# Refining a minibinder against a capsule biosynthesis phosphatase

The target is a capsule biosynthesis phosphatase from Pseudomonadota.

Target sequence: MIETEKALVVDVDGTLCAIKRPDESYADMVPEPRMLARLRALHAEGWHIILSSARGMRSNDGNVGRIGKTAAPGMLQWLIEHEIPFDELHLAKPWPGRQGFYVDDRSVRPREFLQLSLEELNALVDRDRVARSFAETGSAEEDRS

Starting binder, 80 residues: QKSVTLRINDDGSPSVASASSEEARAYAEELIKELAKKYDPKSMAYLKELLRRLGEQGFPIVIVITPEGYKAMVENAKAQ

Folding the sequences together gives this model.
Amino acid sequence: MIETEKALVVDVDGTLCAIKRPDESYADMVPEPRMLARLRALHAEGWHIILSSARGMRSNDGNVGRIGKTAAPGMLQWLIEHEIPFDELHLAKPWPGRQGFYVDDRSVRPREFLQLSLEELNALVDRDRVARSFAETGSAEEDRS
Amino acid sequence: QKSVTLRINDDGSPSVASASSEEARAYAEELIKELAKKYDPKSMAYLKELLRRLGEQGFPIVIVITPEGYKAMVENAKAQ
Repeated sequence: MIETEKALVVDVDGTLCAIKRPDESYADMVPEPRMLARLRALHAEGWHIILSSARGMRSNDGNVGRIGKTAAPGMLQWLIEHEIPFDELHLAKPWPGRQGFYVDDRSVRPREFLQLSLEELNALVDRDRVARSFAETGSAEEDRS
Repeated sequence: QKSVTLRINDDGSPSVASASSEEARAYAEELIKELAKKYDPKSMAYLKELLRRLGEQGFPIVIVITPEGYKAMVENAKAQ
């Protein structure tokens, strides 16, 4: 549960490390160094870090119990071995499929997270979220740049 | 709707932080005691087996960790 105003909900595969190839093992995946460094810095500043992963949702047909059996033990071990900072671990987030997306006003892409200040990230969220007056303009928060 | 949230205590061992029902809590707490007979509760092997067994029962898994619990878990894993 989030008990603070400052939390990061962070994906693992494709965010903290590369997407695993079929001939690789999750145990051998290497954390992306810039993401790890930024998470460590923010954690040290008091940010609450929640890791949220869909790992195993496709391969287990979305069965939560099977995900706990197959994905959770290895992921916990990997996180601890690489000393990835986190306060909570949540498995079984919905997997959007090979062609799907997560759509959320508070989400940012890994590159944006690495390149922008927290102030700039907040500005991006404010610019792009659904506007209160969207019905009046059809493009109230439109940005052509 | 069976669910359990595990807390990693300051010494690195797990306990039940919350559960969807008294039945779910009792099951998880008994499992923790049962596995402690075979595994060191501070070991990664214990945590992995606990997660595996809870997963077999269909519990959604959330893990919460205190700063001291995190440090202990890292130290315990290195000692293994």

Every structure and outcome described here is computed rather than measured.

## The binder's third helix

The binder's Tyr70 lies against target Ile80 and the loop from Glu83 to Phe86, hydrogen-bonding to the backbone of Glu83 and Ile84. Were the binder to carry Tyr70→Ile, how would it fare against the starting design?

Likely worse. Ile70 only grazes target Phe86, and the hydrogen bonds to the loop disappear. New backbone bonds form elsewhere, but apparently cannot make up for the ring's broad surface and polar tip.

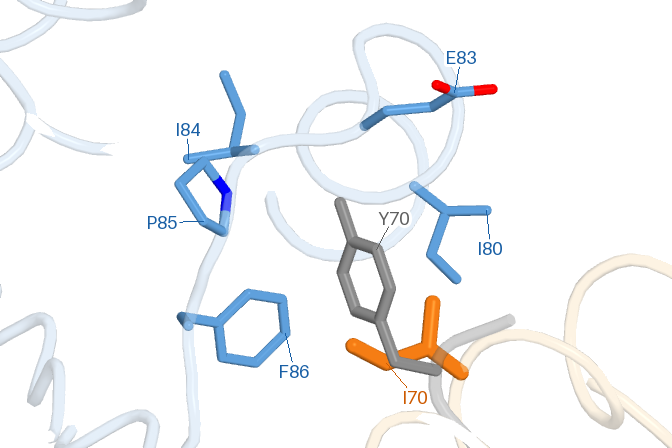
Tyr70→Ile beside target Ile80 and Glu83 to Phe86, with the old side chain gray, the new one orange and target residues blue. Dashes in these pictures mark polar contacts in a single prediction; the text counts only contacts that most of the models share.

The binder's Met73, in the same helix, touches target Ile80. How does the Met73→Tyr variant bind compared with the current lead, still the starting design?

It is predicted to bind more weakly. Tyr73 keeps the Ile80 contact without adding another, while binder Leu51 loses target Leu76. A rigid ring may fit here less easily than a flexible chain.

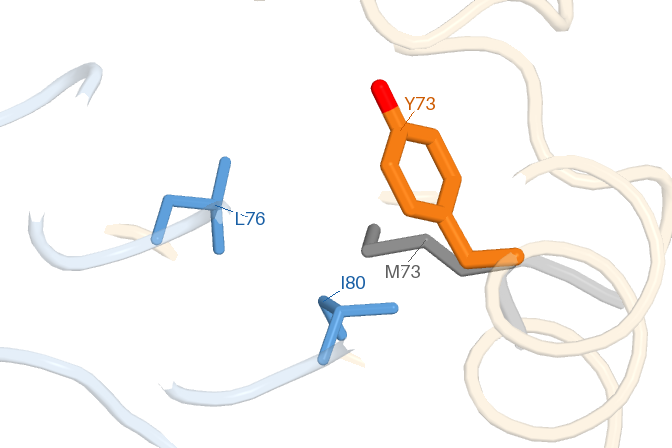
Met73→Tyr with target Leu76 and Ile80.

What would you expect Met73→Trp, at that same contact with target Ile80, to do to binding strength?

The prediction is that it weakens it. Trp73 reaches target Leu76 and Phe86 as well as Ile80, but binder Met44 loses target Gln77, and binder Leu51 loses target Ala72 and Pro73. The bulky ring may gain its contacts at the neighboring helix's expense.

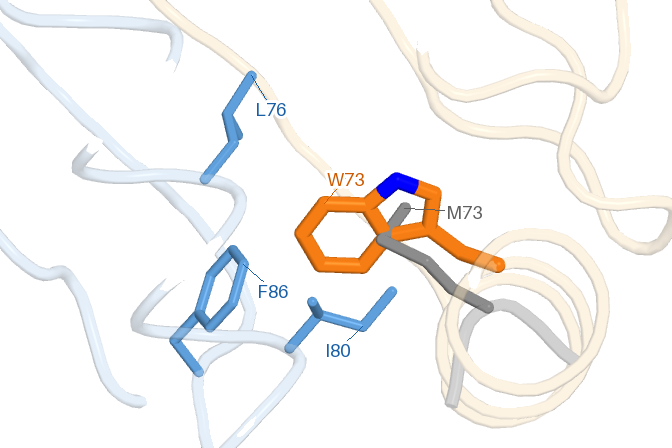
Met73→Trp with target Leu76, Ile80 and Phe86.

## The paired strands

Ile63, in the binder's third strand, meets target Leu89 through both a backbone hydrogen bond and its side chain. Would the Ile63→Thr variant outcompete the current lead?

No, it is predicted to lose by a wide margin. Thr63 preserves the backbone bond but gives up the side-chain contact. Threonine is branched like isoleucine, yet smaller and polar, which suggests that this spot needs hydrophobic packing as well as strand pairing.

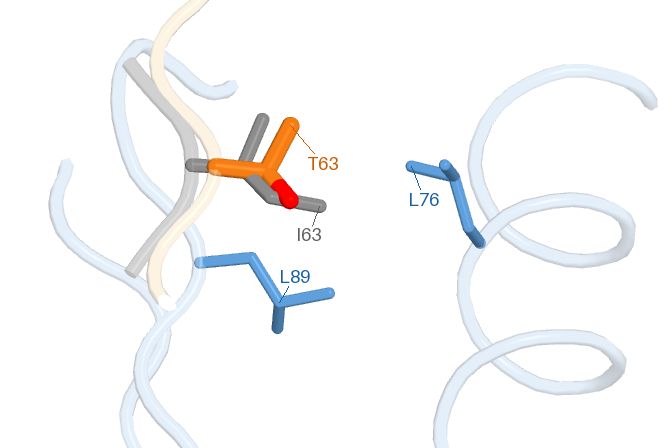
Ile63→Thr with target Leu76 and Leu89.

Further along, binder Ile65 rests against target Phe86 and forms a backbone hydrogen bond with Asp87. How would a binder carrying Ile65→Leu fare?

Likely on par with the current lead, so the replacement is not kept. Leu65 retains both interactions and also touches Asp87 with its side chain. The exact shape of a side chain this size seems to matter little here.

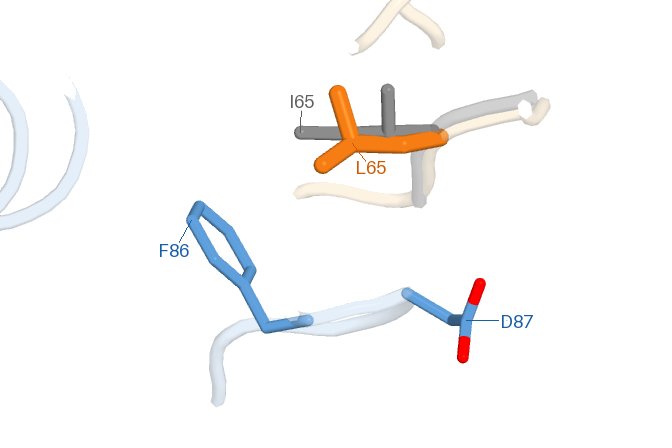
Ile65→Leu with target Phe86 and Asp87.

## Around target Ile80 and the following loop

Binder Tyr70 spans target Ile80 and Glu83 to Phe86, with hydrogen bonds to the loop's backbone. How does the Tyr70→Trp variant compare with the current lead?

It is predicted to bind more tightly and becomes the current lead. Trp70 gives up Ile80 and the hydrogen bond to Glu83, but covers Glu83 to Phe86 and still bonds to the Ile84 backbone. Its broader ring, which also carries a hydrogen-bond donor, plausibly suits the loop better.

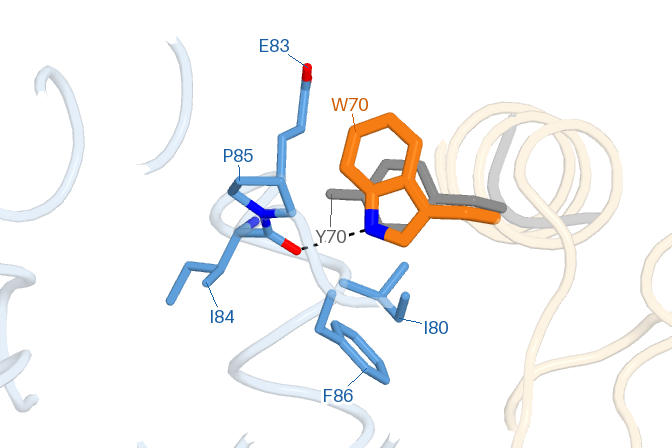
Tyr70→Trp with target Ile80 and Glu83 to Phe86.

In this lead, binder Met73 touches target Leu76 and Ile80. What would you expect from Met73→Phe?

Predicted binding weakens greatly. Phe73 keeps only Ile80, and binder Met44 and Leu51 also lose target Leu76. As with the other aromatic replacements here, a stiff ring seems to disturb the surrounding packing.

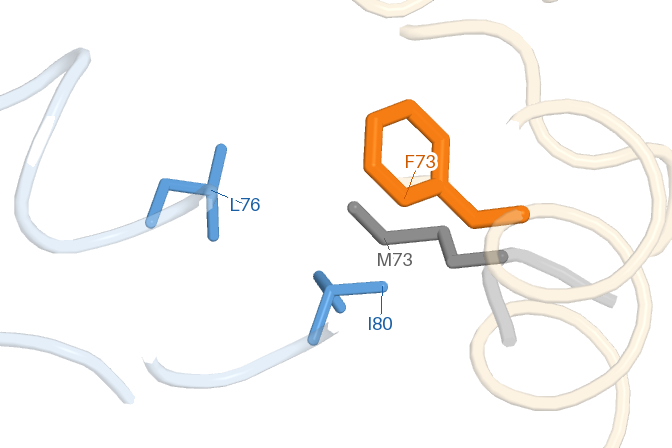
Met73→Phe with target Leu76 and Ile80.

Binder Trp70 covers target Glu83 to Phe86 and hydrogen-bonds to Ile84. Would the Trp70→Ala variant outcompete the current lead?

No, it is expected to fall far behind. Ala70 makes no lasting contact with the target. The salt bridge from binder Lys78 to target Glu83 also goes, as do the contacts of binder Met44 and Leu51 with target Leu76. The ring may therefore steady the interface well beyond its own patch.

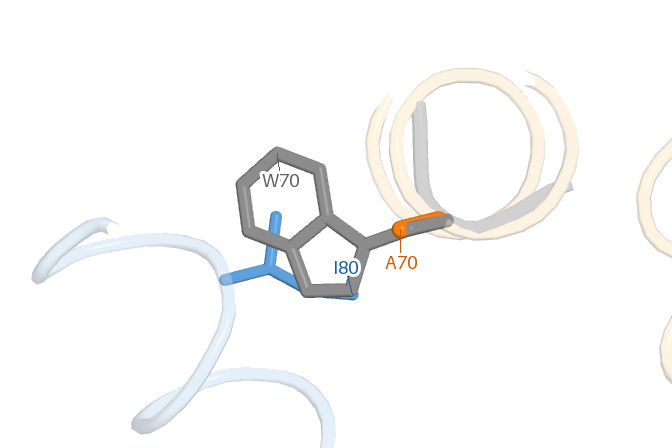
Trp70→Ala near target Ile80, with the old binder overlaid on the new pose.

Binder Ile65 now touches target Phe86 and Asp87, keeping its backbone bond to the latter. Were it replaced through Ile65→Ala, how would the binder fare?

Likely better, and this variant becomes the current lead. Ala65 retains only the backbone bond, and binder Met73 loses target Leu76. The contacts do not explain the gain. Since leucine made little difference, one possibility is that shedding bulk lets the strands settle together more comfortably.

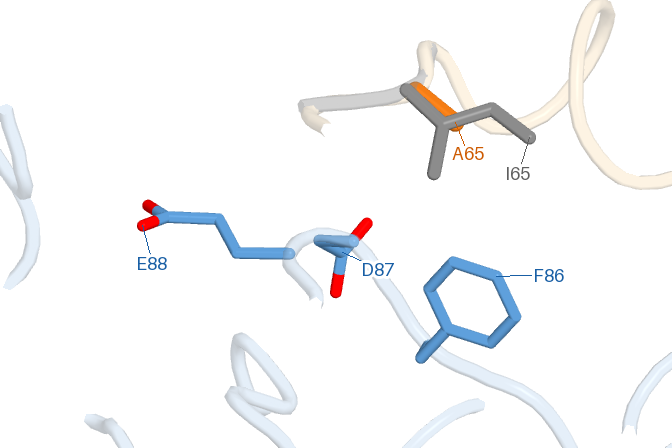
Ile65→Ala with target Phe86, Asp87 and Glu88.

With Ala65 in place, binder Trp70 still lies along target Glu83 to Phe86 and bonds to Ile84. How does the Trp70→Ile variant bind compared with the current lead?

Far more weakly, by prediction. Ile70 reaches only Phe86, and binder Met44 and Leu51 lose target Leu76. Taken together, the replacements at this position suggest that hydrophobicity alone is insufficient: the loop favors a broad ring that can donate a hydrogen bond.

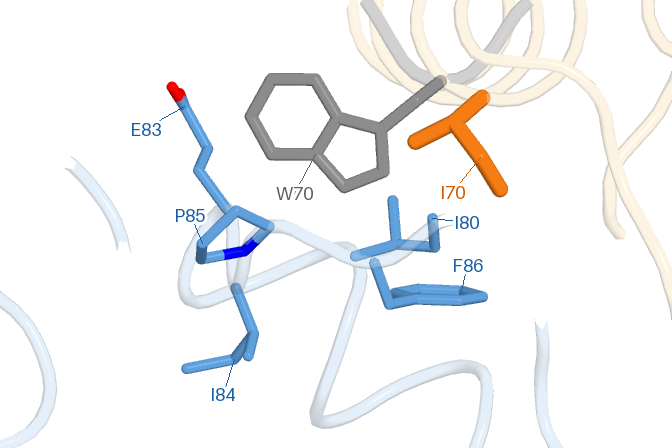
Trp70→Ile with target Ile80 and Glu83 to Phe86.

## Near target His90 and Val64

Val62, in the binder's third strand, touches target His90. What, if anything, would you expect Val62→Thr to do to binding strength?

Probably nothing, according to the prediction, and valine stays. Thr62 maintains the His90 contact. Unlike the neighboring binder position 63, this one accepts a hydroxyl, perhaps because histidine is itself polar and the site is less enclosed.

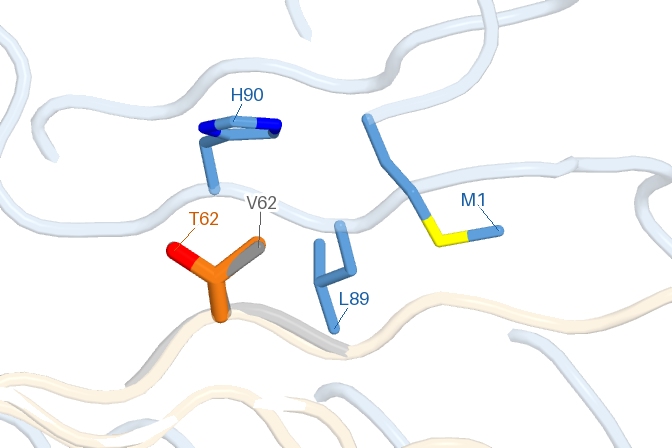
Val62→Thr with target Met1, Leu89 and His90.

The binder's Pro60, in the same strand, sits against the target's Val64. Would the Pro60→Lys variant outcompete the current lead?

Yes, it is predicted to, and it takes over as the current lead. Lys60 still touches target Val64, which binder Gln1 now reaches too. No salt bridge appears. The benefit may come from lysine's long hydrocarbon stem, or from freeing the strand of proline's backbone constraint.

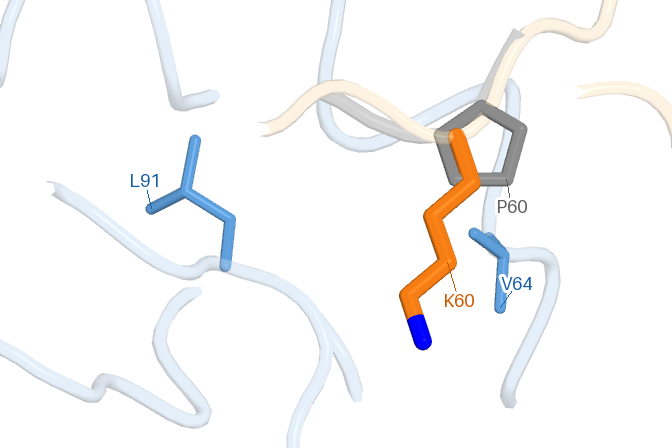
Pro60→Lys with target Val64 and Leu91.

## The helix-to-helix contacts

Binder Met73 touches target Ile80 in this lead. Were the binder to carry Met73→Ile, how would it fare?

Likely worse. Ile73 also touches Ile80, so the contacts offer no clear explanation. With the aromatic replacements also predicted to be weaker, methionine's slim, unbranched chain may simply fit best, and isoleucine's branching is less comfortable in a helix.

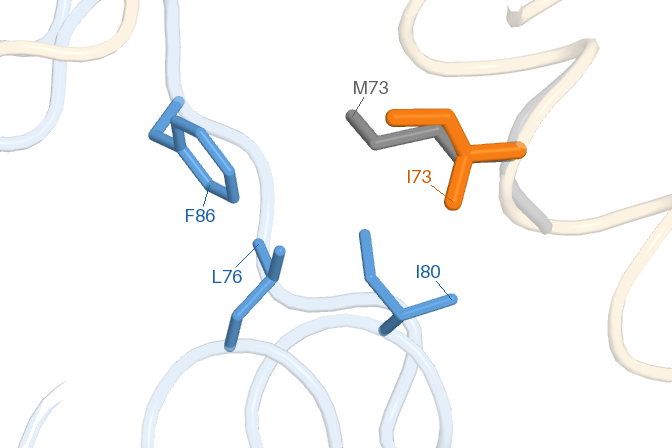
Met73→Ile with target Leu76, Ile80 and Phe86.

Leu51, in the binder's second helix, nestles against target Ala72, Pro73 and Leu76. How does the Leu51→Gly variant compare with the current lead?

It is predicted to bind far more weakly. Gly51 has no persistent contact, and the binder shifts position. Binder Gln1 loses target Val64, while binder Arg52 and Glu56 lose target Lys69. Leucine probably acts as a hydrophobic anchor, and glycine may also loosen the helix.

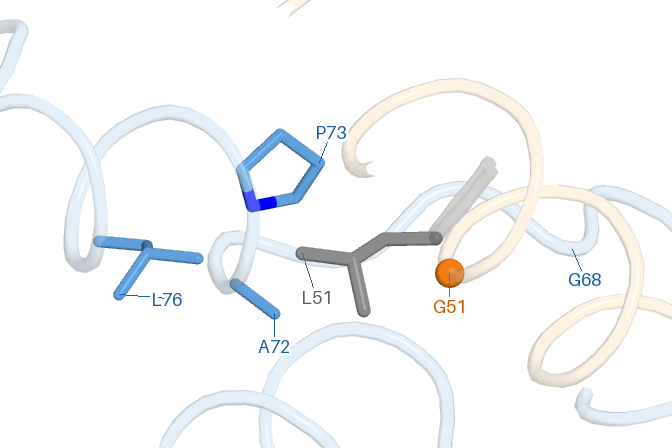
Leu51→Gly with target Gly68, Ala72, Pro73 and Leu76.

Binder Glu56, also in the second helix, lies against target Lys69. What would you expect Glu56→Arg to do?

It is predicted to weaken binding greatly. The complex can no longer be modelled reliably, so Arg56 cannot be assigned contacts. Repulsion from the positive Lys69 is a plausible cause, although the glutamate showed no salt bridge to it.

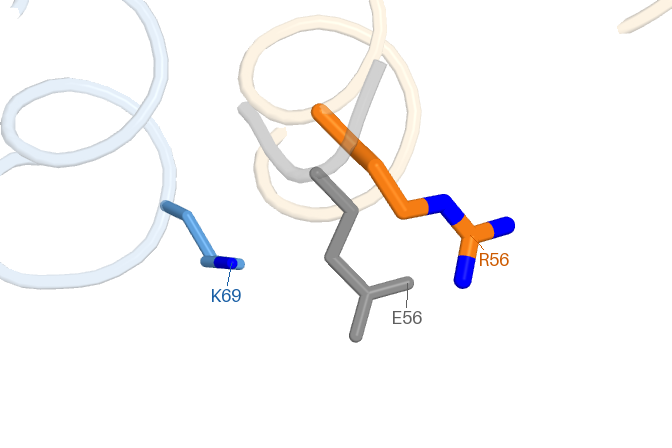
Glu56→Arg with target Lys69.

Binder Leu47 touches target Leu76, a helical turn from binder Leu51. Would the Leu47→Ala variant outcompete the current lead?

Plausibly not; they are predicted to be evenly matched, and leucine stays. Ala47 only brushes Leu76, but binder Met73 regains contact with that residue. Several binder side chains share Leu76, which may make this one dispensable.

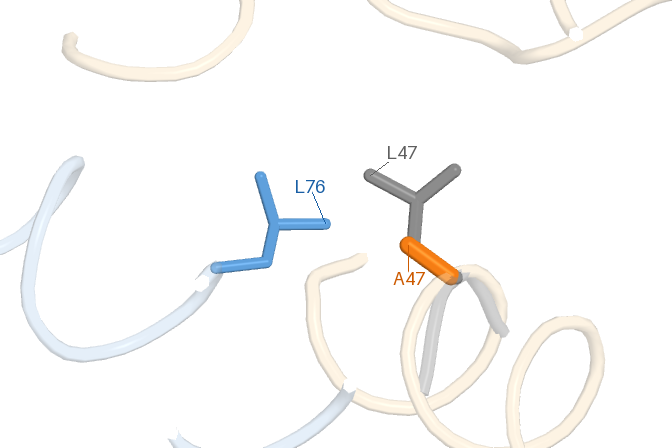
Leu47→Ala with target Leu76.

## The strand beside target His90

Binder Val62 still rests against target His90. How would a binder carrying Val62→Phe fare?

Likely on par with the current lead, which is retained. Phe62 keeps His90 and reaches target Met1, while binder Val74 loses target Ile80. With both threonine and phenylalanine tolerated, this position appears to have room and little chemical preference.

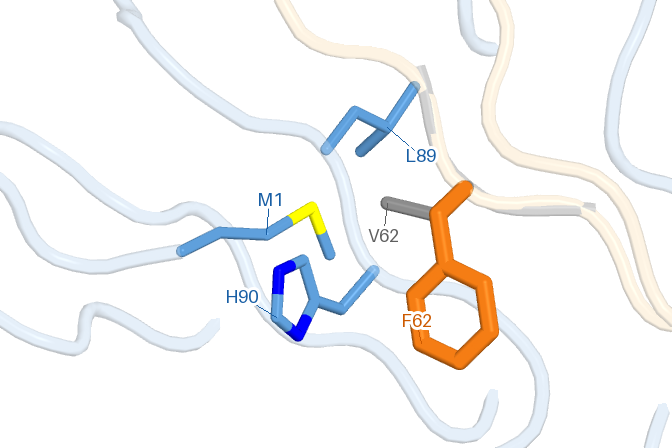
Val62→Phe with target Met1, Leu89 and His90.

## The whole interface

The best design overall carries Pro60→Lys/Ile65→Ala/Tyr70→Trp. It is predicted to bind far better than the starting design, and its interface is modelled with confidence.

Final sequence: QKSVTLRINDDGSPSVASASSEEARAYAEELIKELAKKYDPKSMAYLKELLRRLGEQGFKIVIVATPEGWKAMVENAKAQ

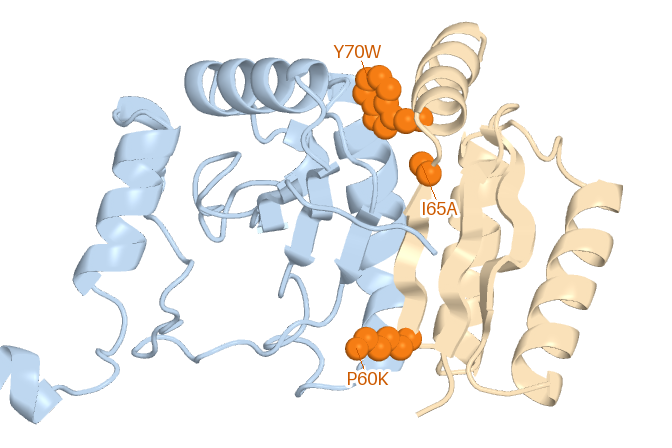
The final complex, with the target pale blue, the binder pale orange and the side chains that differ from the start as orange spheres.

The predictions favor a binder that grips the target's helix, the loop after it and the adjoining strand. On the loop from Glu83 to Phe86, they favor a large aromatic hydrogen-bond donor at binder position 70, with tryptophan ahead of tyrosine. Against the helix, binder Leu51 supplies hydrophobic bulk at target Ala72, Pro73 and Leu76, and flexible Met73 suits target Ile80. Binder Met44, Lys48 and Lys78 also make contacts, but their importance is untested.

Along the strand, the predictions favor backbone pairing with target Asp87 and Leu89, using hydrophobic isoleucine at binder position 63 and small alanine at 65. Lysine is preferred to proline at binder position 60, while positions 47 and 62 tolerate the replacements tried.

On the binder, the predictions argue against alanine or isoleucine at 70, rings or isoleucine at 73, polar threonine at 63, glycine at 51, and positively charged arginine at 56, next to target Lys69.